# Substitutions in a nanobody modeled against a blue copper protein

A histidine, set just after a proline in a loop characteristic of type 1 copper proteins, was the most distinctive residue of the site studied here. The target was a blue (type 1) copper domain-containing protein from Alphaproteobacteria, possibly a single domain of it, and the binder was a nanobody. All structures and effects on binding were computed, and none has been tested experimentally.

Target sequence: MFSEKVVYIDSGDTVFWKATDKGHNVEFVKGAVPTGVEAFKSKLNVDTEYKFSIPGIYAYWCTPHKTMGMIGFVVVGNDLSNFNDVAKKKFLGKSKKIAKTILEQINK

Starting nanobody: QVQLQESGGGLVQPGGSLRLSCAASGTIANIYTLGWYRQAPGKERELVASIDIDGDTLYAESVEGRFTISRDNVKNTLYLQMNSLKPEDTAMYYCRDFDTGSWGQGTQVTVSS

A model of the two together, with the target as the first chain:
Amino acid sequence: MFSEKVVYIDSGDTVFWKATDKGHNVEFVKGAVPTGVEAFKSKLNVDTEYKFSIPGIYAYWCTPHKTMGMIGFVVVGNDLSNFNDVAKKKFLGKSKKIAKTILEQINK
Amino acid sequence: QVQLQESGGGLVQPGGSLRLSCAASGTIANIYTLGWYRQAPGKERELVASIDIDGDTLYAESVEGRFTISRDNVKNTLYLQMNSLKPEDTAMYYCRDFDTGSWGQGTQVTVSS
């Protein structure tokens, strides 16, 4: 599981993901990132960093564990303009409840 | 619960190829993510490759370019094509249903001259 399910940052900030356990990576969820953001998929088992420039909500997951609740969200610049696009993303399995809860928190 | 059974392991020389199969008791089209792990003696089980229902794959760096994961919904089988095998690929190989966390029983791959 990612240690924090949602983080709020400013545009230009960098988020770091430490590979403390094996079998994990970070992948942006297609269709659940701001317009103009390129696909991102880190290699398995490596420390990963990403500098967030485009404001908005970014959903991400661990590629193989995407239905097991290993999901997270980054909110850049308090920009919720793409909320509806992110909320339309169909999360499955254990991730369905977790995503619903986090998105409700974001939209408050 | 889908039950998983691996097959296709064996003894092979370095540089050789094997294709592992993982037969499922139910349709794999209902399983979002499937994958292969391996465990060498005295080591922790490690993820080798995964594939989701849309065909999106992820590989461990140590096997990228040599191994290919695939799934066949008609035959209800997950495959791992292993090419250019090395002694360090020697391990028990397990398939996994990532939706439930279920494991197969494993199939042994031994790469030695």

Residues were numbered sequentially along each chain, not by an antibody scheme, and all substitutions were in the nanobody. Each variant was built on and compared with the working design, the best obtained up to that point. The starting nanobody could not be placed reliably on the target.

## D56Y/G101M

Weaker binding was computed for D56Y/G101M. The pair replaced a CDR2 carboxylate with an aromatic ring and added a flexible hydrophobic side chain to CDR3. Neither parent nor variant docked reliably, so no contact could explain the decline, and the starting sequence remained the working design.

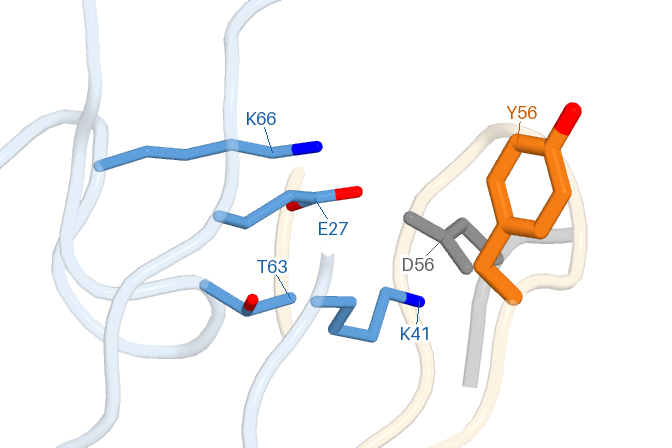
D56Y with target E27, K41, T63 and K66, showing the old side chain in gray, the new one in orange and target residues in blue. Throughout, dashed lines are the polar contacts of just the one model drawn; the text goes by what most predictions agree on, which may be fewer bonds.

## F98Y/G101Y

F98Y/G101Y produced weaker predicted binding. Both substitutions lay in CDR3, one adding a hydroxyl to an existing ring and the other putting a ring in place of a flexible glycine. The binding mode stayed uncertain, leaving the cause unknown, and the pair was dropped.

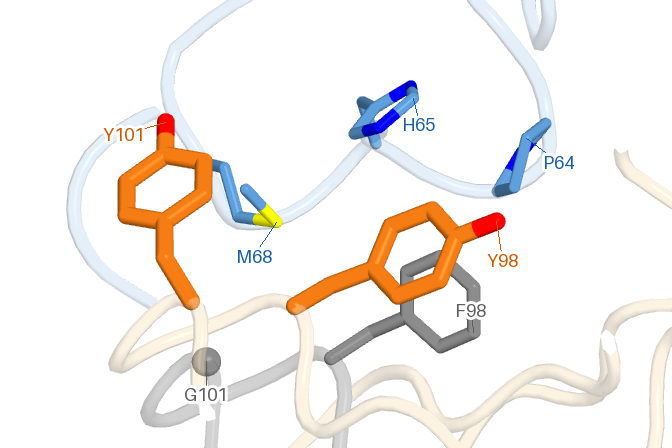
F98Y/G101Y with target P64, H65 and M68.

## F98G

With F98G, predicted binding suffered. Removing this CDR3 side chain gave up hydrophobic surface and probably loosened the loop, although there was no dependable complex in which to check either effect. Phenylalanine was retained.

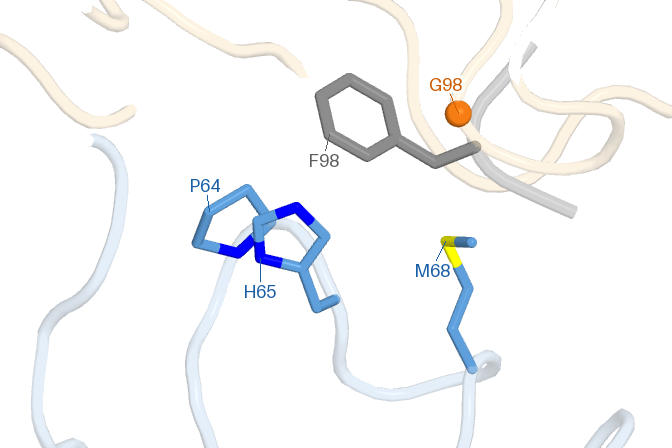
F98G with target P64, H65 and M68.

## F98K

The F98K variant was impaired in modeled binding. A flexible, positively charged chain was thus no substitute for the CDR3 ring in this background. Its placement was too uncertain to reveal why, and it was discarded.

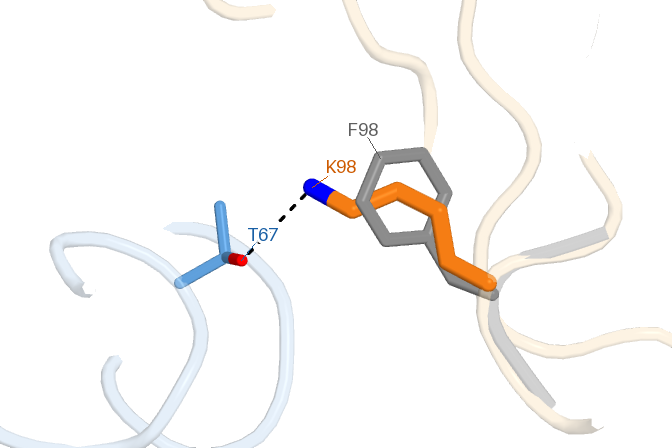
F98K with target T67, the old binder superimposed on the new pose.

## Y32D/D99S

The predicted effect of Y32D/D99S was that binding became neither stronger nor weaker. Unlike its parent, the variant had a definable position, with D32 in CDR1 resting against target T67 and S99 in CDR3 grazing the same residue. These contacts brought no clear predicted benefit, so the working design was unchanged.

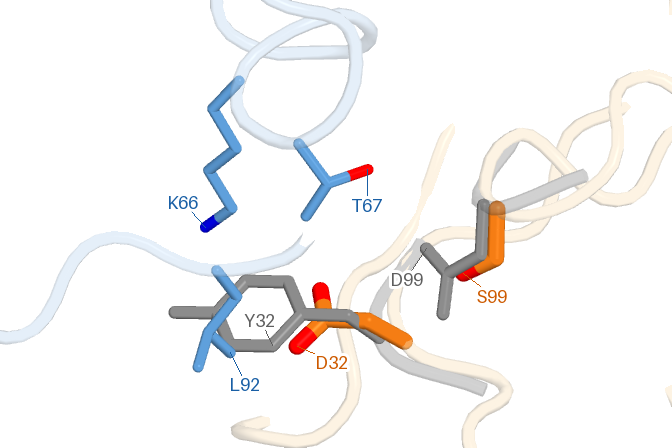
Y32D/D99S with target K66, T67 and L92.

## Y59I

Tighter binding was computed for Y59I, which became the working design. The nanobody now adopted a defined pose, yet I59 in CDR2 made no persistent contact with the target. The benefit of exchanging a ring for a smaller, branched side chain may therefore have been indirect, perhaps through the way CDR2 was presented.

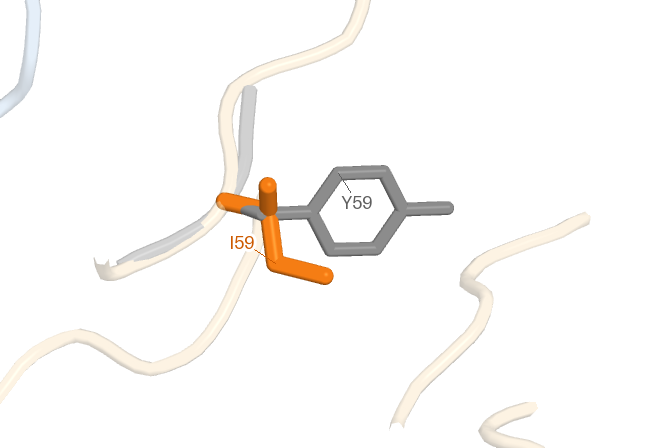
Y59I, with no target residue near enough to be drawn.

## I28L/F98L

I28L/F98L produced much weaker predicted binding and was rejected. In the working design, I28 in CDR1 had no lasting target contact, while F98 in CDR3 lay against target P64 and H65. The variant could no longer be placed reliably. Loss of the ring's packing was a plausible cause, but the two substitutions were not separated.

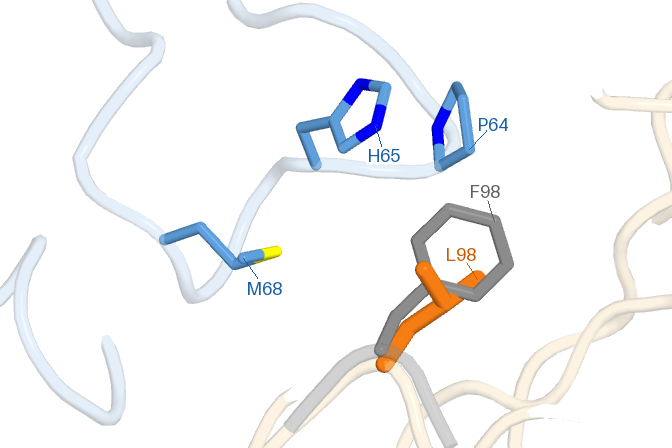
F98L with target P64, H65 and M68.

## I53G/F98L

With I53G/F98L, predicted binding suffered severely, and the pair was not kept. I53 in CDR2 had not engaged the target consistently, whereas F98 had covered target P64 and H65. The pose became uncertain, which could have reflected the smaller side chain at 98, a more flexible CDR2, or both.

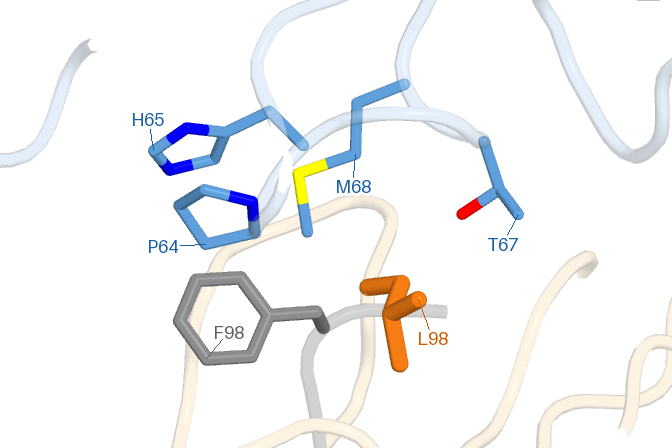
F98L with target P64, H65, T67 and M68.

## L58Y/D99I

The L58Y/D99I variant was greatly impaired in modeled binding. L58 in CDR2 had nestled among target N25, L44, T63 and P64, and D99 in CDR3 had formed a hydrogen bond to target T67. Tyrosine may have been too bulky for the first site, and an isoleucine side chain cannot hydrogen bond. No dependable pose remained, and the variant was set aside.

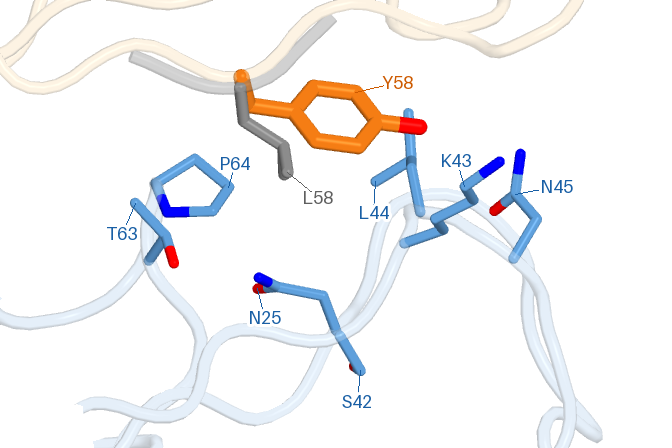
L58Y with target N25, L44, T63 and P64, the variant superimposed on the earlier design's pose.

## D52W/F98M

The predicted effect of D52W/F98M was much weaker binding. D52 in CDR2 had formed a salt bridge with target K66, which neutral tryptophan could not reproduce, and methionine replaced the ring that had met target P64 and H65. Either loss may have contributed to the ill-defined complex that resulted. Neither substitution was retained.

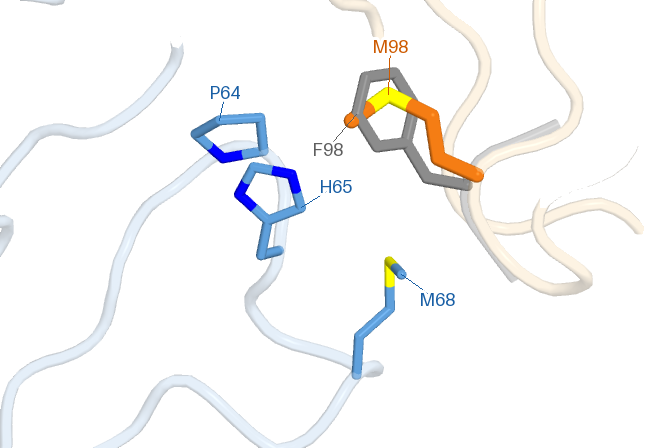
F98M with target P64, H65 and M68.

## S50R/D52E

Much weaker binding was computed for S50R/D52E, and it was rejected. In CDR2, S50 had only brushed target P64, and D52 had paired with target K66. Glutamate preserved the charge but lengthened its reach, while arginine brought bulk and positive charge near that lysine. Either could have disturbed the fit, and the variant lacked a reliable orientation.

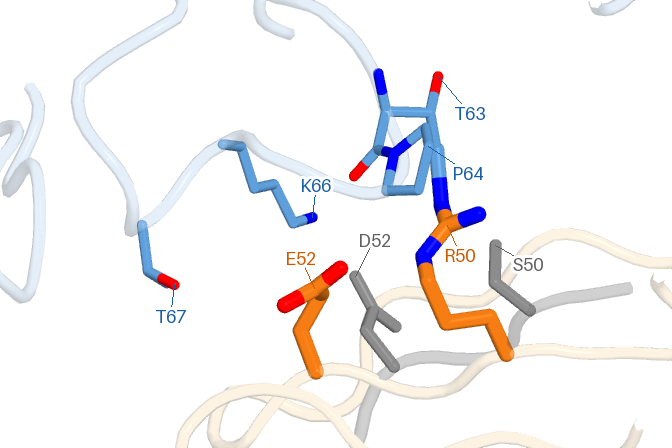
S50R/D52E with target T63, P64, K66 and T67.

## L58S/T100G

L58S/T100G produced much tighter predicted binding and became the working design. S58 in CDR2 still met target L44 and T63 but gave up the leucine's contacts with target N25 and P64. Position 100 in CDR3 had no stable target contact before or after.

Nearby, nanobody I59 gained packing against target K43 and a hydrogen bond between its backbone and that of target L44. Nanobody E61 exchanged its salt bridge with target K43 for packing, and nanobody D99 lost its hydrogen bond to target T67. A smaller residue at 58 may have let the two backbones approach, although a contribution from T100G could not be excluded.

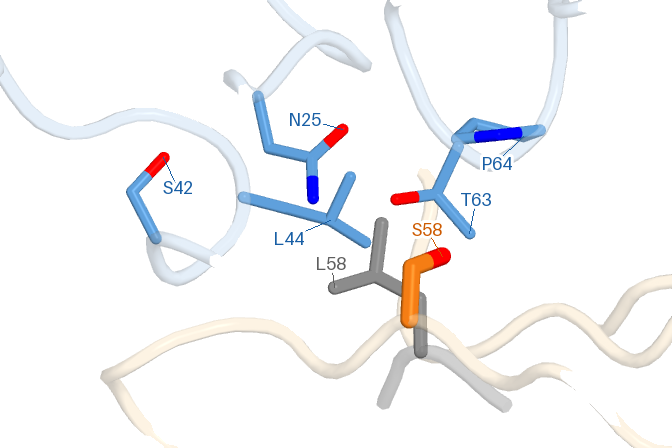
L58S with target N25, L44, T63 and P64.

## Y32F/S50R

With Y32F/S50R, predicted binding suffered severely, and the pair was discarded. Y32 in CDR1 had lain against target K66, T67 and L92, and S50 had lightly touched target P64. The variant's pose was unresolved. Since phenylalanine preserved the ring and S50R had now accompanied two large declines, crowding by arginine was the likelier explanation, though it was never tested alone.

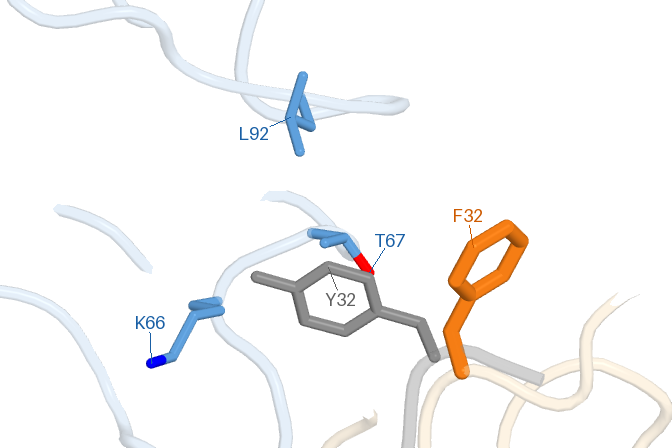
Y32F with target K66, T67 and L92, the variant superimposed on the earlier design's pose.

## T57S/I59Y

The T57S/I59Y variant was greatly impaired in modeled binding and was not kept. Both CDR2 positions preserved their backbone hydrogen bonds, 57 to target K41 and 59 to target L44. Tyrosine, however, lost the packing that isoleucine had made against target K43. This agreed with the earlier advantage of isoleucine, although removal of the threonine methyl group may also have mattered.

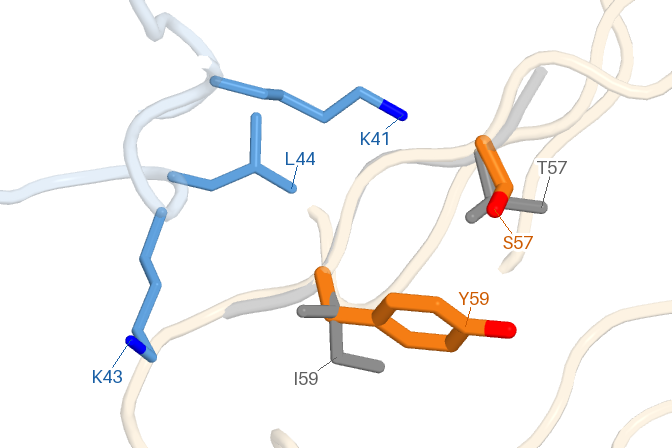
T57S/I59Y with target K41, K43 and L44.

## S58G/I59F

The predicted effect of S58G/I59F was much weaker binding, so the working design stood. G58 only skimmed target L44 and T63, where serine had fitted closely. F59 kept the backbone bond to target L44 but, like tyrosine, lost contact with target K43. A new backbone hydrogen bond from nanobody framework L47 to target N45 apparently did not compensate for the poorer CDR2 packing.

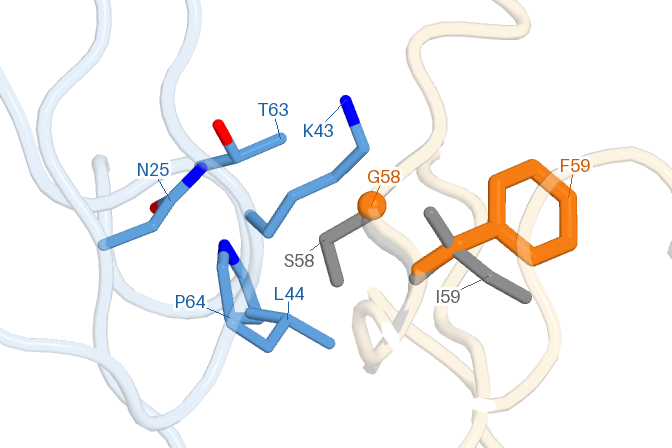
S58G/I59F with target N25, K43, L44, T63 and P64.

## S58N

Much weaker binding was computed for S58N, and serine was retained. S58 had fitted against target L44 and T63, whereas the asparagine variant could not be docked reliably. Size alone was an incomplete explanation, because leucine had supported a pose in an earlier background. The amide may have been both too large for the closer fit and poorly supplied with hydrogen-bond partners.

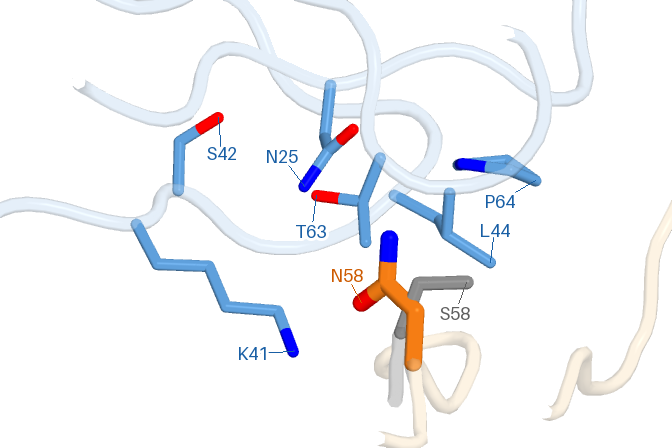
S58N with target N25, L44, T63 and P64.

## T33Y

T33Y produced much weaker predicted binding and was rejected. T33 in CDR1 had rested on target P64, and with tyrosine there the complex lost its defined arrangement. This single substitution suggested that the space beside the proline could hold a compact side chain but not a large ring.

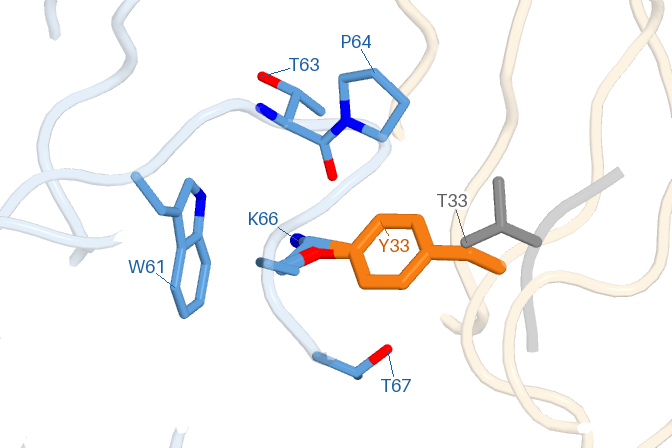
T33Y with target W61, T63, P64, K66 and T67.

## I28L/F98L

With I28L/F98L on the current working design, predicted binding improved, and the pair was kept. Position 28 in CDR1 remained without a lasting target contact. L98 in CDR3 held on to target P64 but lost the phenylalanine's contact with target H65. Nanobody D99 regained its hydrogen bond to target T67, while nanobody E61 ceased to pack against target K43.

The same pair had caused a large predicted decline before L58S/T100G was present. Firmer CDR2 anchoring or a more flexible CDR3 may have made leucine acceptable, but neither substitution was isolated.

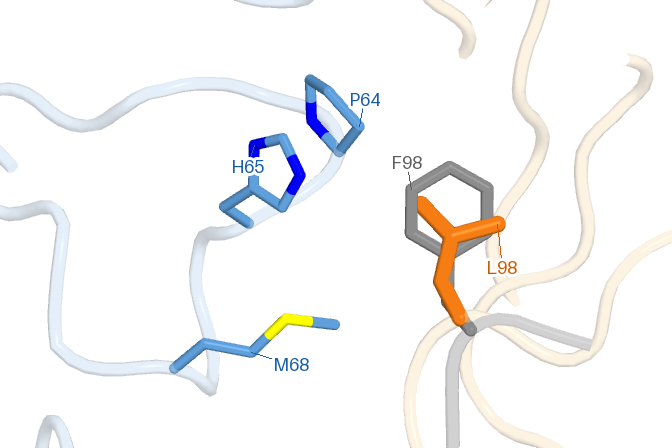
F98L with target P64, H65 and M68.

## The final design and the preferences of the site

The best design carried I28L/L58S/Y59I/F98L/T100G. Its predicted binding was far better than that of the starting nanobody, and its interface was modeled with confidence.

Final nanobody: QVQLQESGGGLVQPGGSLRLSCAASGTLANIYTLGWYRQAPGKERELVASIDIDGDTSIAESVEGRFTISRDNVKNTLYLQMNSLKPEDTAMYYCRDLDGGSWGQGTQVTVSS

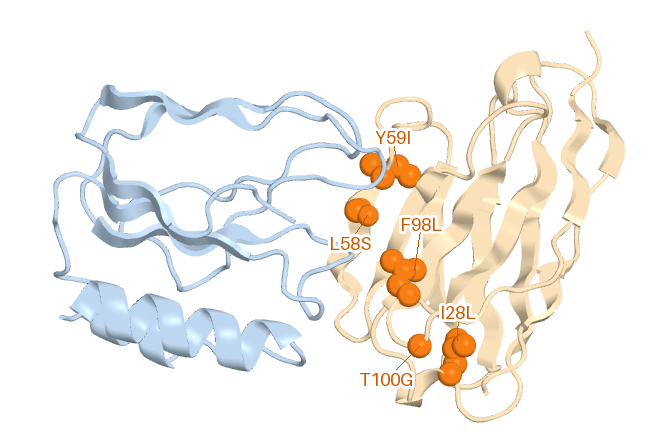
The final complex, with the target in pale blue, the nanobody in pale orange and side chains that differ from the start as orange spheres.

The predictions favored a close fit between CDR2 and the target loop from K41 to L44. Nanobody T57 made a backbone hydrogen bond to target K41, and nanobody I59 and E61 each paired backbone to backbone with target L44. Serine suited position 58, against target L44 and T63, and branched, aliphatic isoleucine suited position 59, against target K43. The framework extended this surface, with L47 and A60 on target L44, E61 on target V46 and E64 on target K43.

Around target P64, the models favored compact or aliphatic side chains, supplied by nanobody T33, L47 and L98. Leucine at 98 was favored only together with I28L and after L58S/T100G. Nanobody Y32 covered target K66, T67 and L92, and nanobody D99 offered a hydrogen bond to target T67.

Acidic side chains complemented the target's lysines. Nanobody D52 paired with target K66, D56 with target K41 and K66 despite the nearby like charge of target E27, and framework E46 with target K22. None of these salt bridges was tested in isolation.

The predictions argued most directly against tyrosine at 33, asparagine at 58, tyrosine at 59 and, in the starting background, glycine or lysine at 98. Paired substitutions also cautioned against arginine at 50, replacement of the aspartates at 52 and 56, glycine or tyrosine at 58, and phenylalanine at 59.